User: My target is an XRE-family HTH domain DNA-binding transcriptional regulator from Alphaproteobacteria.

Target sequence: MSLKAELGRAIRHHRERTGLTQLQLGEAIGRSLQAVGNIERGKSFPELETLEAIAHALDTPVREFFPREDPKSEDAMERILARVTALSPGEREWLDAVLAAILRRPEAQRRIS

Starting minibinder: MSEREREIVKAVVRLFEMAKERYVSELRELGFEEEAEEVEREAELLIRLAPSLPSDEALNILDYVLSSWAEVLREARRRAAAS

All structures and outcomes here are computed predictions, not measurements.

Before I order R41Y/L45Q, is it predicted to hurt binding?

Model: No, it is predicted to help. Binder Y41 rests against target F45, which R41 only grazed. Binder Q45 keeps leucine's contacts with target F45 and E47, but trades packing against L48 and L51 for a hydrogen bond to the L48 backbone. Aromatic packing, the new bond or both could explain the gain. This variant becomes the baseline.

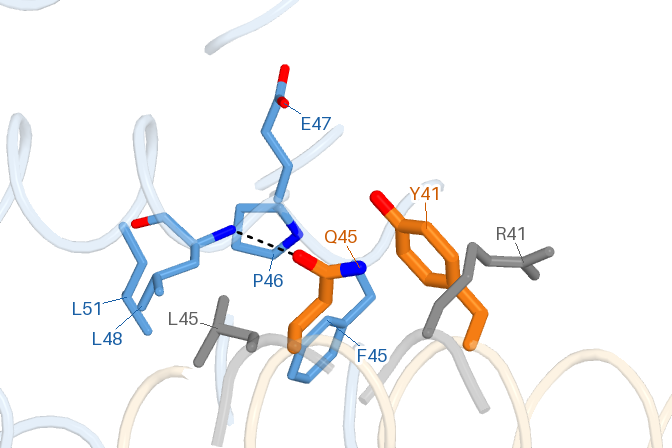
R41Y/L45Q near target F45, E47 and L48, with old side chains gray, new ones orange and target residues blue. Throughout, dashed lines are the polar contacts of just the one model drawn; the text counts only contacts that most of the models share.

User: Does E42K/D63Q/E71L show enhanced predicted affinity over the baseline?

Model: No, predicted affinity is greatly diminished, with no reliable placement of the binder. In the baseline, binder E42 lies against target L3 and F45, binder D63 forms a salt bridge with target R79, and binder E71 skims target M1. Losing these acids may upset charge pairing, but no replacement is isolated.

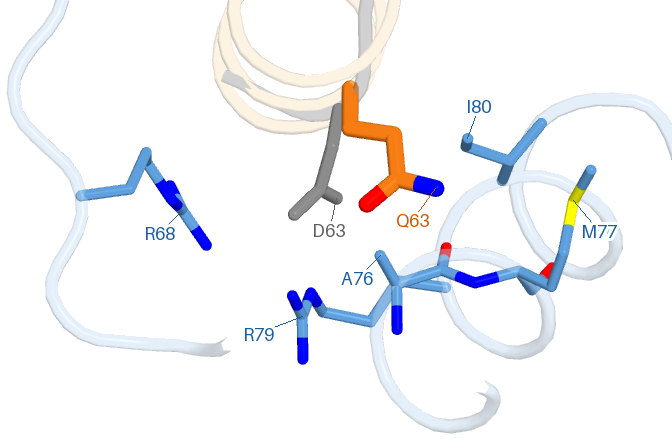
D63Q overlaid on the baseline pose, near target A76, R79 and I80.

User: Is E38L/D63Q/E71L expected to outperform the baseline at binding?

Model: No, it is expected to underperform badly, and its bound position is uncertain. Binder E42 remains this time, but the charges that pair with target K4 and R79 are gone. The shared D63Q/E71L is a suspect, though E38L may contribute.

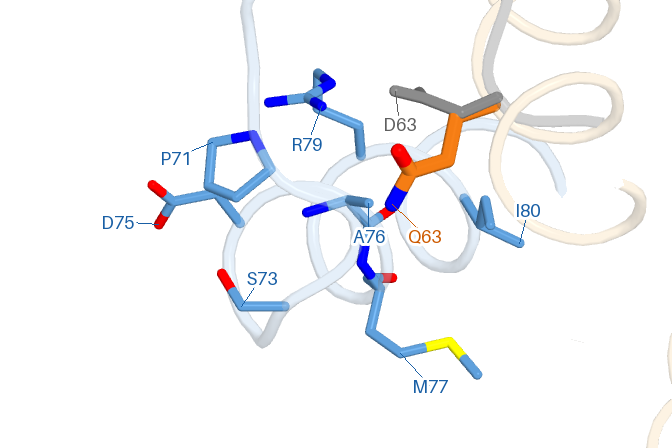
D63Q placed on the baseline pose, beside target D75, A76, R79 and I80.

User: Is L15M/Q45R worth synthesizing if I want tighter binding?

Model: No, it is predicted to bind far worse, without a dependable pose. Baseline L15 touches target V84 and L95, while binder Q45 bonds to the target L48 backbone. A long, charged arginine may fit poorly there, although methionine could also disturb the packing.

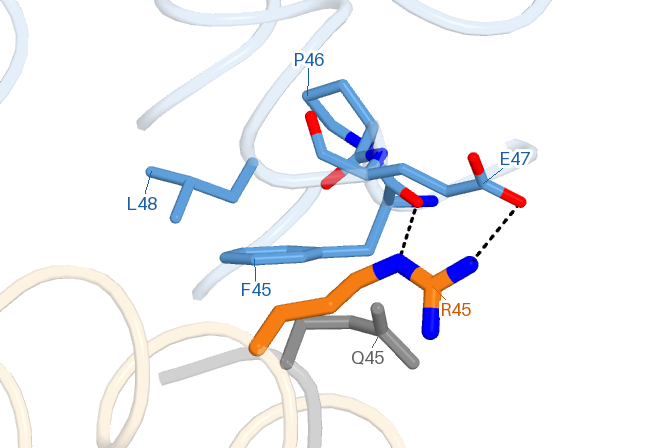
Q45R beside target F45, P46, E47 and L48.

User: In what direction, if any, would N60D move predicted binding?

Model: Predicted binding stays about level. Binder N60 only brushes target R68 and P71, whereas aspartate forms salt bridges with target R63 and R68. However, binder E57 loses its own bridge to R63, and binder A70 leaves target R83, so gains and losses may cancel. The baseline keeps N60.

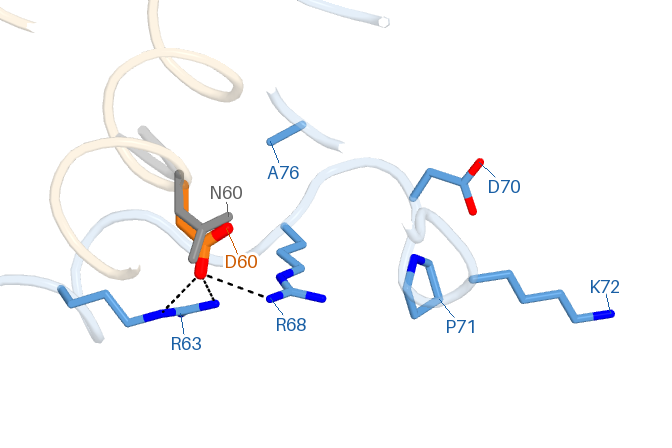
N60D near target R63, R68 and P71.

User: Before I order E38A/A70G, should I expect binding to suffer?

Model: No, it is predicted to be essentially neutral. The binder loses E38's salt bridge to target K4 and A70's contact with target R83, suggesting both are dispensable. New contacts, binder I61 with target R63 and binder S68 with target E6, may compensate. Neither replacement is kept.

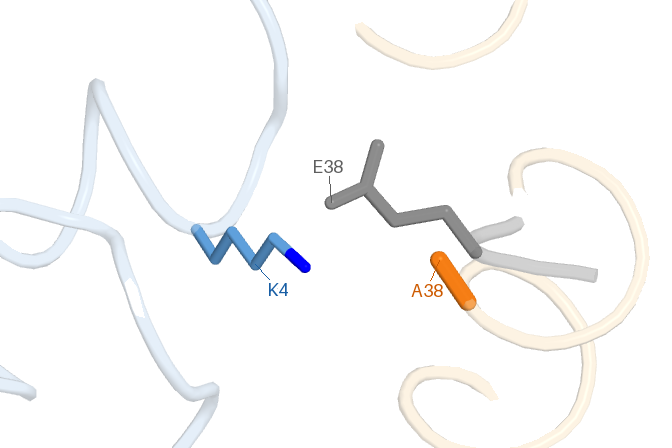
E38A beside target K4.

User: Does R22Q/E42R/L49V enhance modelled affinity?

Model: No, modelled affinity drops sharply, and no convincing complex emerges. Baseline R22 hydrogen-bonds to target T85 and the R83 backbone, and binder L49 meets target L48 and V62. Shorter side chains may not reach these partners, while E42R puts a positive charge near target K4. Their effects cannot be separated.

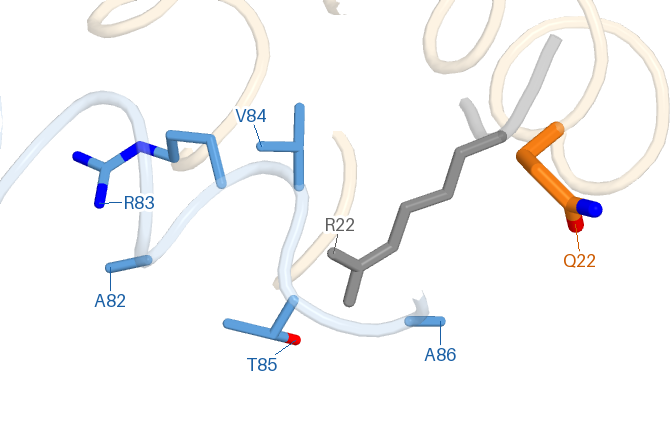
R22Q overlaid on the baseline pose, near target R83, V84 and T85.

User: Does A19Q/D56Q/E57L outperform the baseline in the predictions?

Model: No, its predicted binding is far weaker, with no trustworthy pose. Baseline A19 grazes target V84, binder D56 has no lasting partner, and binder E57 pairs with target R63. Leucine cannot make that salt bridge, but the other replacements may matter too.

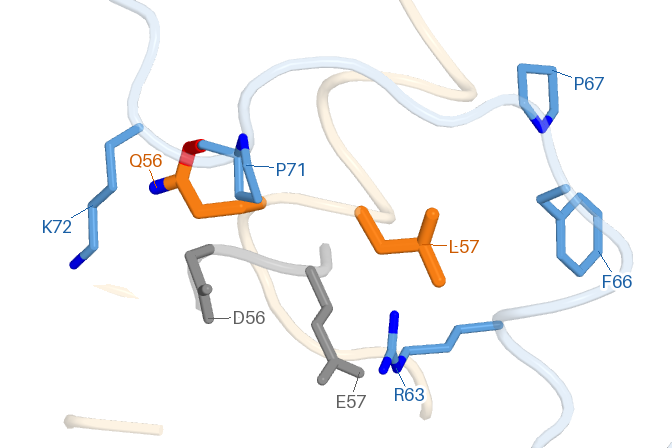
D56Q/E57L near target R63, F66 and P67.

User: Is A19K/Q45T worth making for tighter binding?

Model: Probably not; computed binding looks unchanged. Binder K19 gains a hydrogen bond to the target R83 backbone as binder R22 loses one. Binder T45 touches target F45 and L48, bonding to the backbone of P46 instead of L48. These look like even exchanges, and the baseline stands.

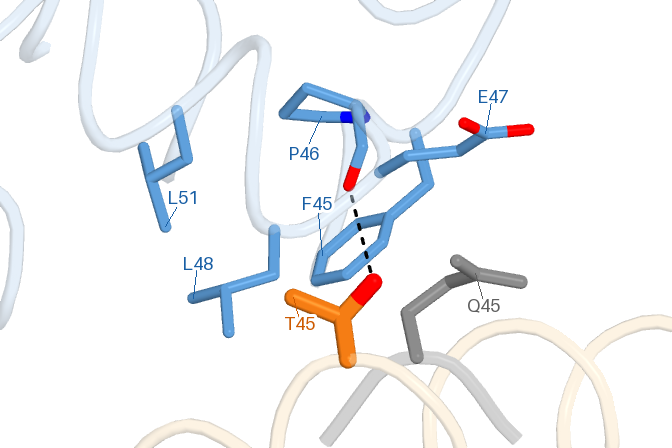
Q45T beside target F45, P46 and L48.

User: Which way, if any, would E42W/D63Y/S67Y move predicted binding?

Model: Steeply downward, with the predicted placement unresolved. Large aromatics replace binder E42 against target L3 and F45, binder D63 against target R79 and I80, and binder S67 near target R83. Crowding or the missing R79 salt bridge could be responsible.

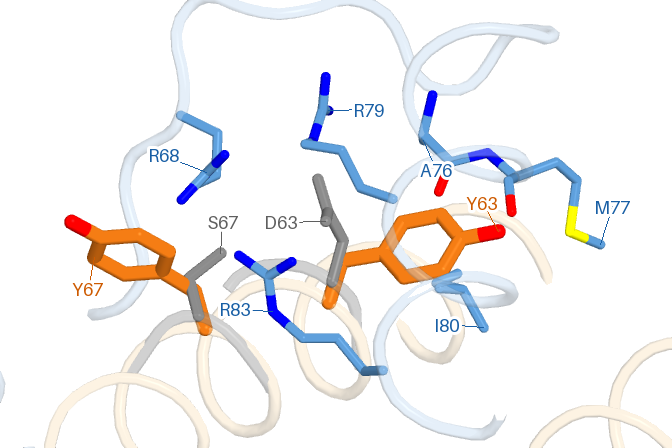
D63Y/S67Y overlaid on the baseline pose, near target R79, I80 and R83.

User: Before R22F/R48I/N60E goes on the order sheet, is it predicted to hurt?

Model: Yes, predicted binding suffers greatly. Binder F22 touches target L87 but cannot make arginine's hydrogen bonds to R83 and T85. Binder I48 still meets target L48 but loses the salt bridge to E49, and binder E60 leans on target R68. The added packing seemingly cannot repay the lost polar contacts.

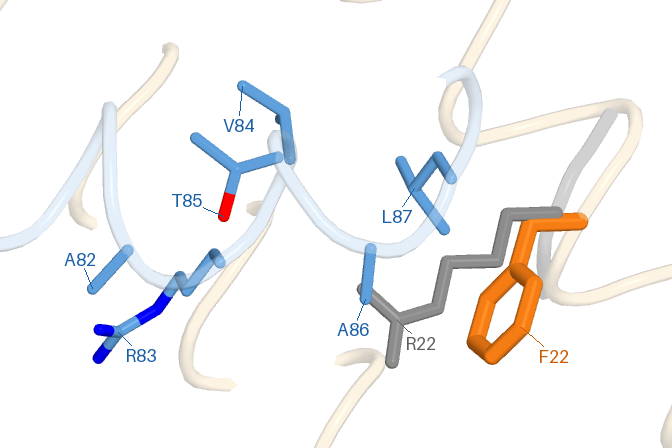
R22F near target R83, T85 and L87.

User: Does L15F/L46Q show enhanced computed affinity?

Model: No, computed affinity is much diminished, and the binder has no settled position. Baseline L46 sits against target F45 and F66, an aromatic patch that probably suits polar glutamine poorly. L15F also adds bulk beside target V84 and L95, so either could contribute.

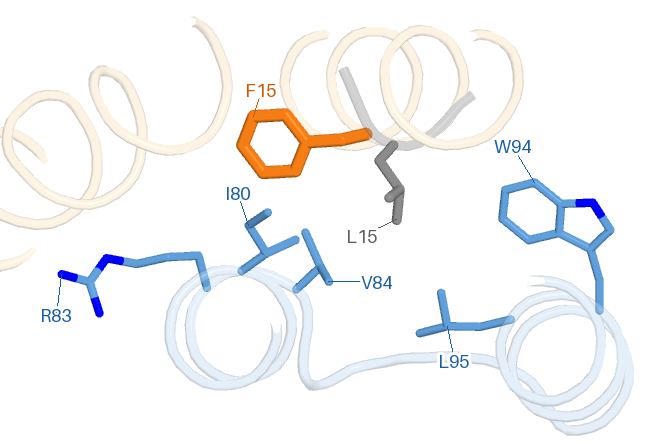
L15F overlaid on the baseline pose, near target V84, W94 and L95.

User: Is L15F alone expected to outperform the baseline?

Model: No, it is expected to underperform. Binder F15 retains target V84 and L95 and adds W94, but binder R22 loses its bond to the target R83 backbone. The ring may nudge the binder's first helix out of place. This milder loss suggests L46Q adds to the damage in the previous variant.

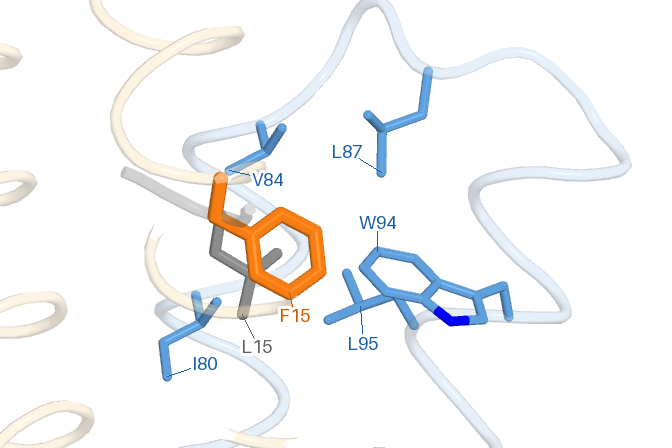
L15F among target V84, L87, W94 and L95.

User: Is S68I worth synthesizing for tighter binding?

Model: Yes, likely, as predicted binding improves. Binder S68 touches target L3 and bonds to its backbone; isoleucine gives up the bond but spreads across target M1, S2 and L3. Binder D63 also gains a salt bridge to target R83, while binder Y64 releases target L3 and E6. Broader nonpolar coverage plausibly outweighs the losses. S68I joins the baseline.

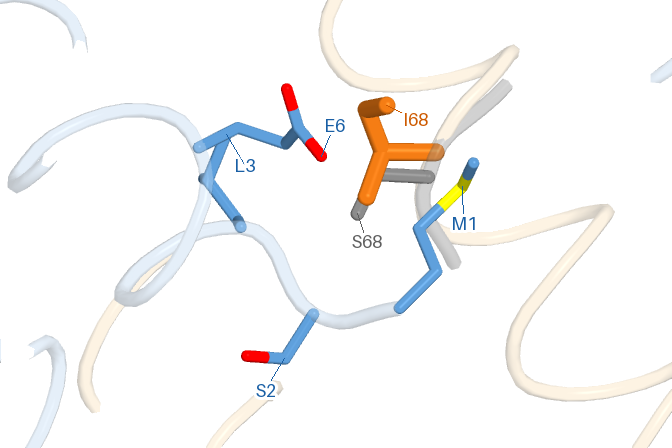
S68I beside target M1, S2, L3 and E6.

User: In what direction, if any, would E7G/R22K/E38D move modelled binding?

Model: Modelled binding moves upward. Binder K22 lies against target W94, whereas R22 contacted target T85 and A86. Binder D38 preserves the salt bridge with target K4, and binder position 7 has no steady partner either way. The contacts do not clearly explain the gain. All three replacements enter the baseline.

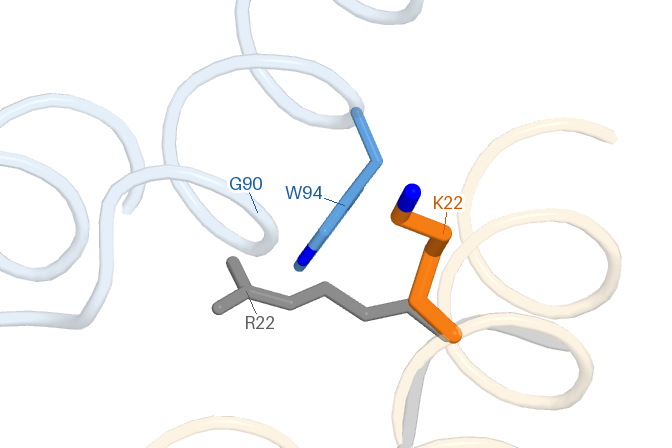
R22K near target G90 and W94, with the old binder overlaid on the new pose.

User: Before I order I61K, is it predicted to hurt binding?

Model: Yes, predicted binding suffers severely, leaving no credible bound arrangement. Binder I61 rests against target F66, and lysine probably brings an unpaired charge into that hydrophobic contact. The baseline keeps I61.

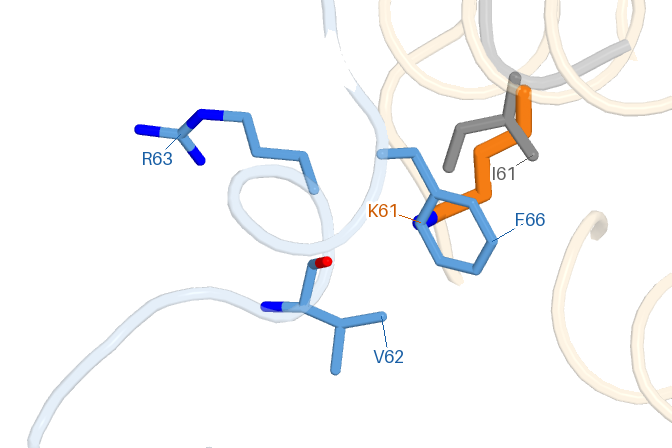
I61K overlaid on the baseline pose, near target V62, R63 and F66.

User: Which design is best overall, and what does this target want?

Model: The best carries E7G/R22K/E38D/R41Y/L45Q/S68I. It is predicted to bind far better than the start, with a confidently modelled interface.

Final sequence: MSERERGIVKAVVRLFEMAKEKYVSELRELGFEEEAEDVEYEAEQLIRLAPSLPSDEALNILDYVLSIWAEVLREARRRAAAS

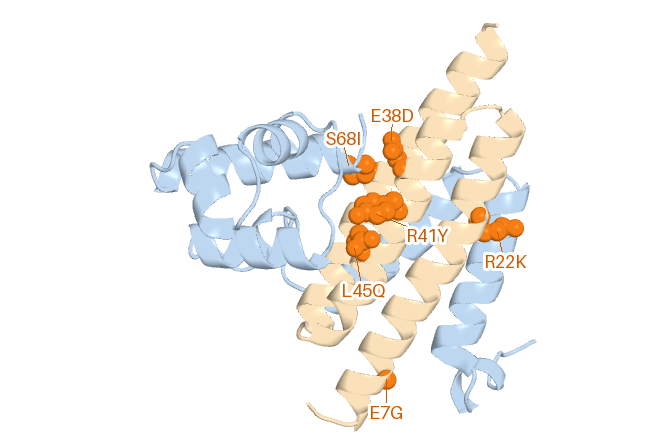
The final complex, with the target pale blue, the binder pale orange and side chains that differ from the start as orange spheres.

The predictions favor a hydrophobic center, with binder L46, L49, I61 and Y64 covering target F45, L48, V62 and F66, and a nonpolar I68 against the target's N-terminus. Beside it, they favor aromatic binder Y41 together with a neutral polar residue at 45 that bonds to the target backbone.

Around the edge, they favor complementary charges: binder D63 with target R79 and R83, binder E57 with target R63, and binder R48 with target E49. The binder also keeps an acid at 42, while the one at 38 seems optional. On its first helix, leucine beats phenylalanine at 15, and the best design has lysine at 22 against target W94.

The predictions argue most directly against lysine at binder position 61 and phenylalanine at 15. They also disfavor glutamine at 46, arginine at 45, and removing the acids at 42, 57 or 63, though that evidence comes only from combined replacements.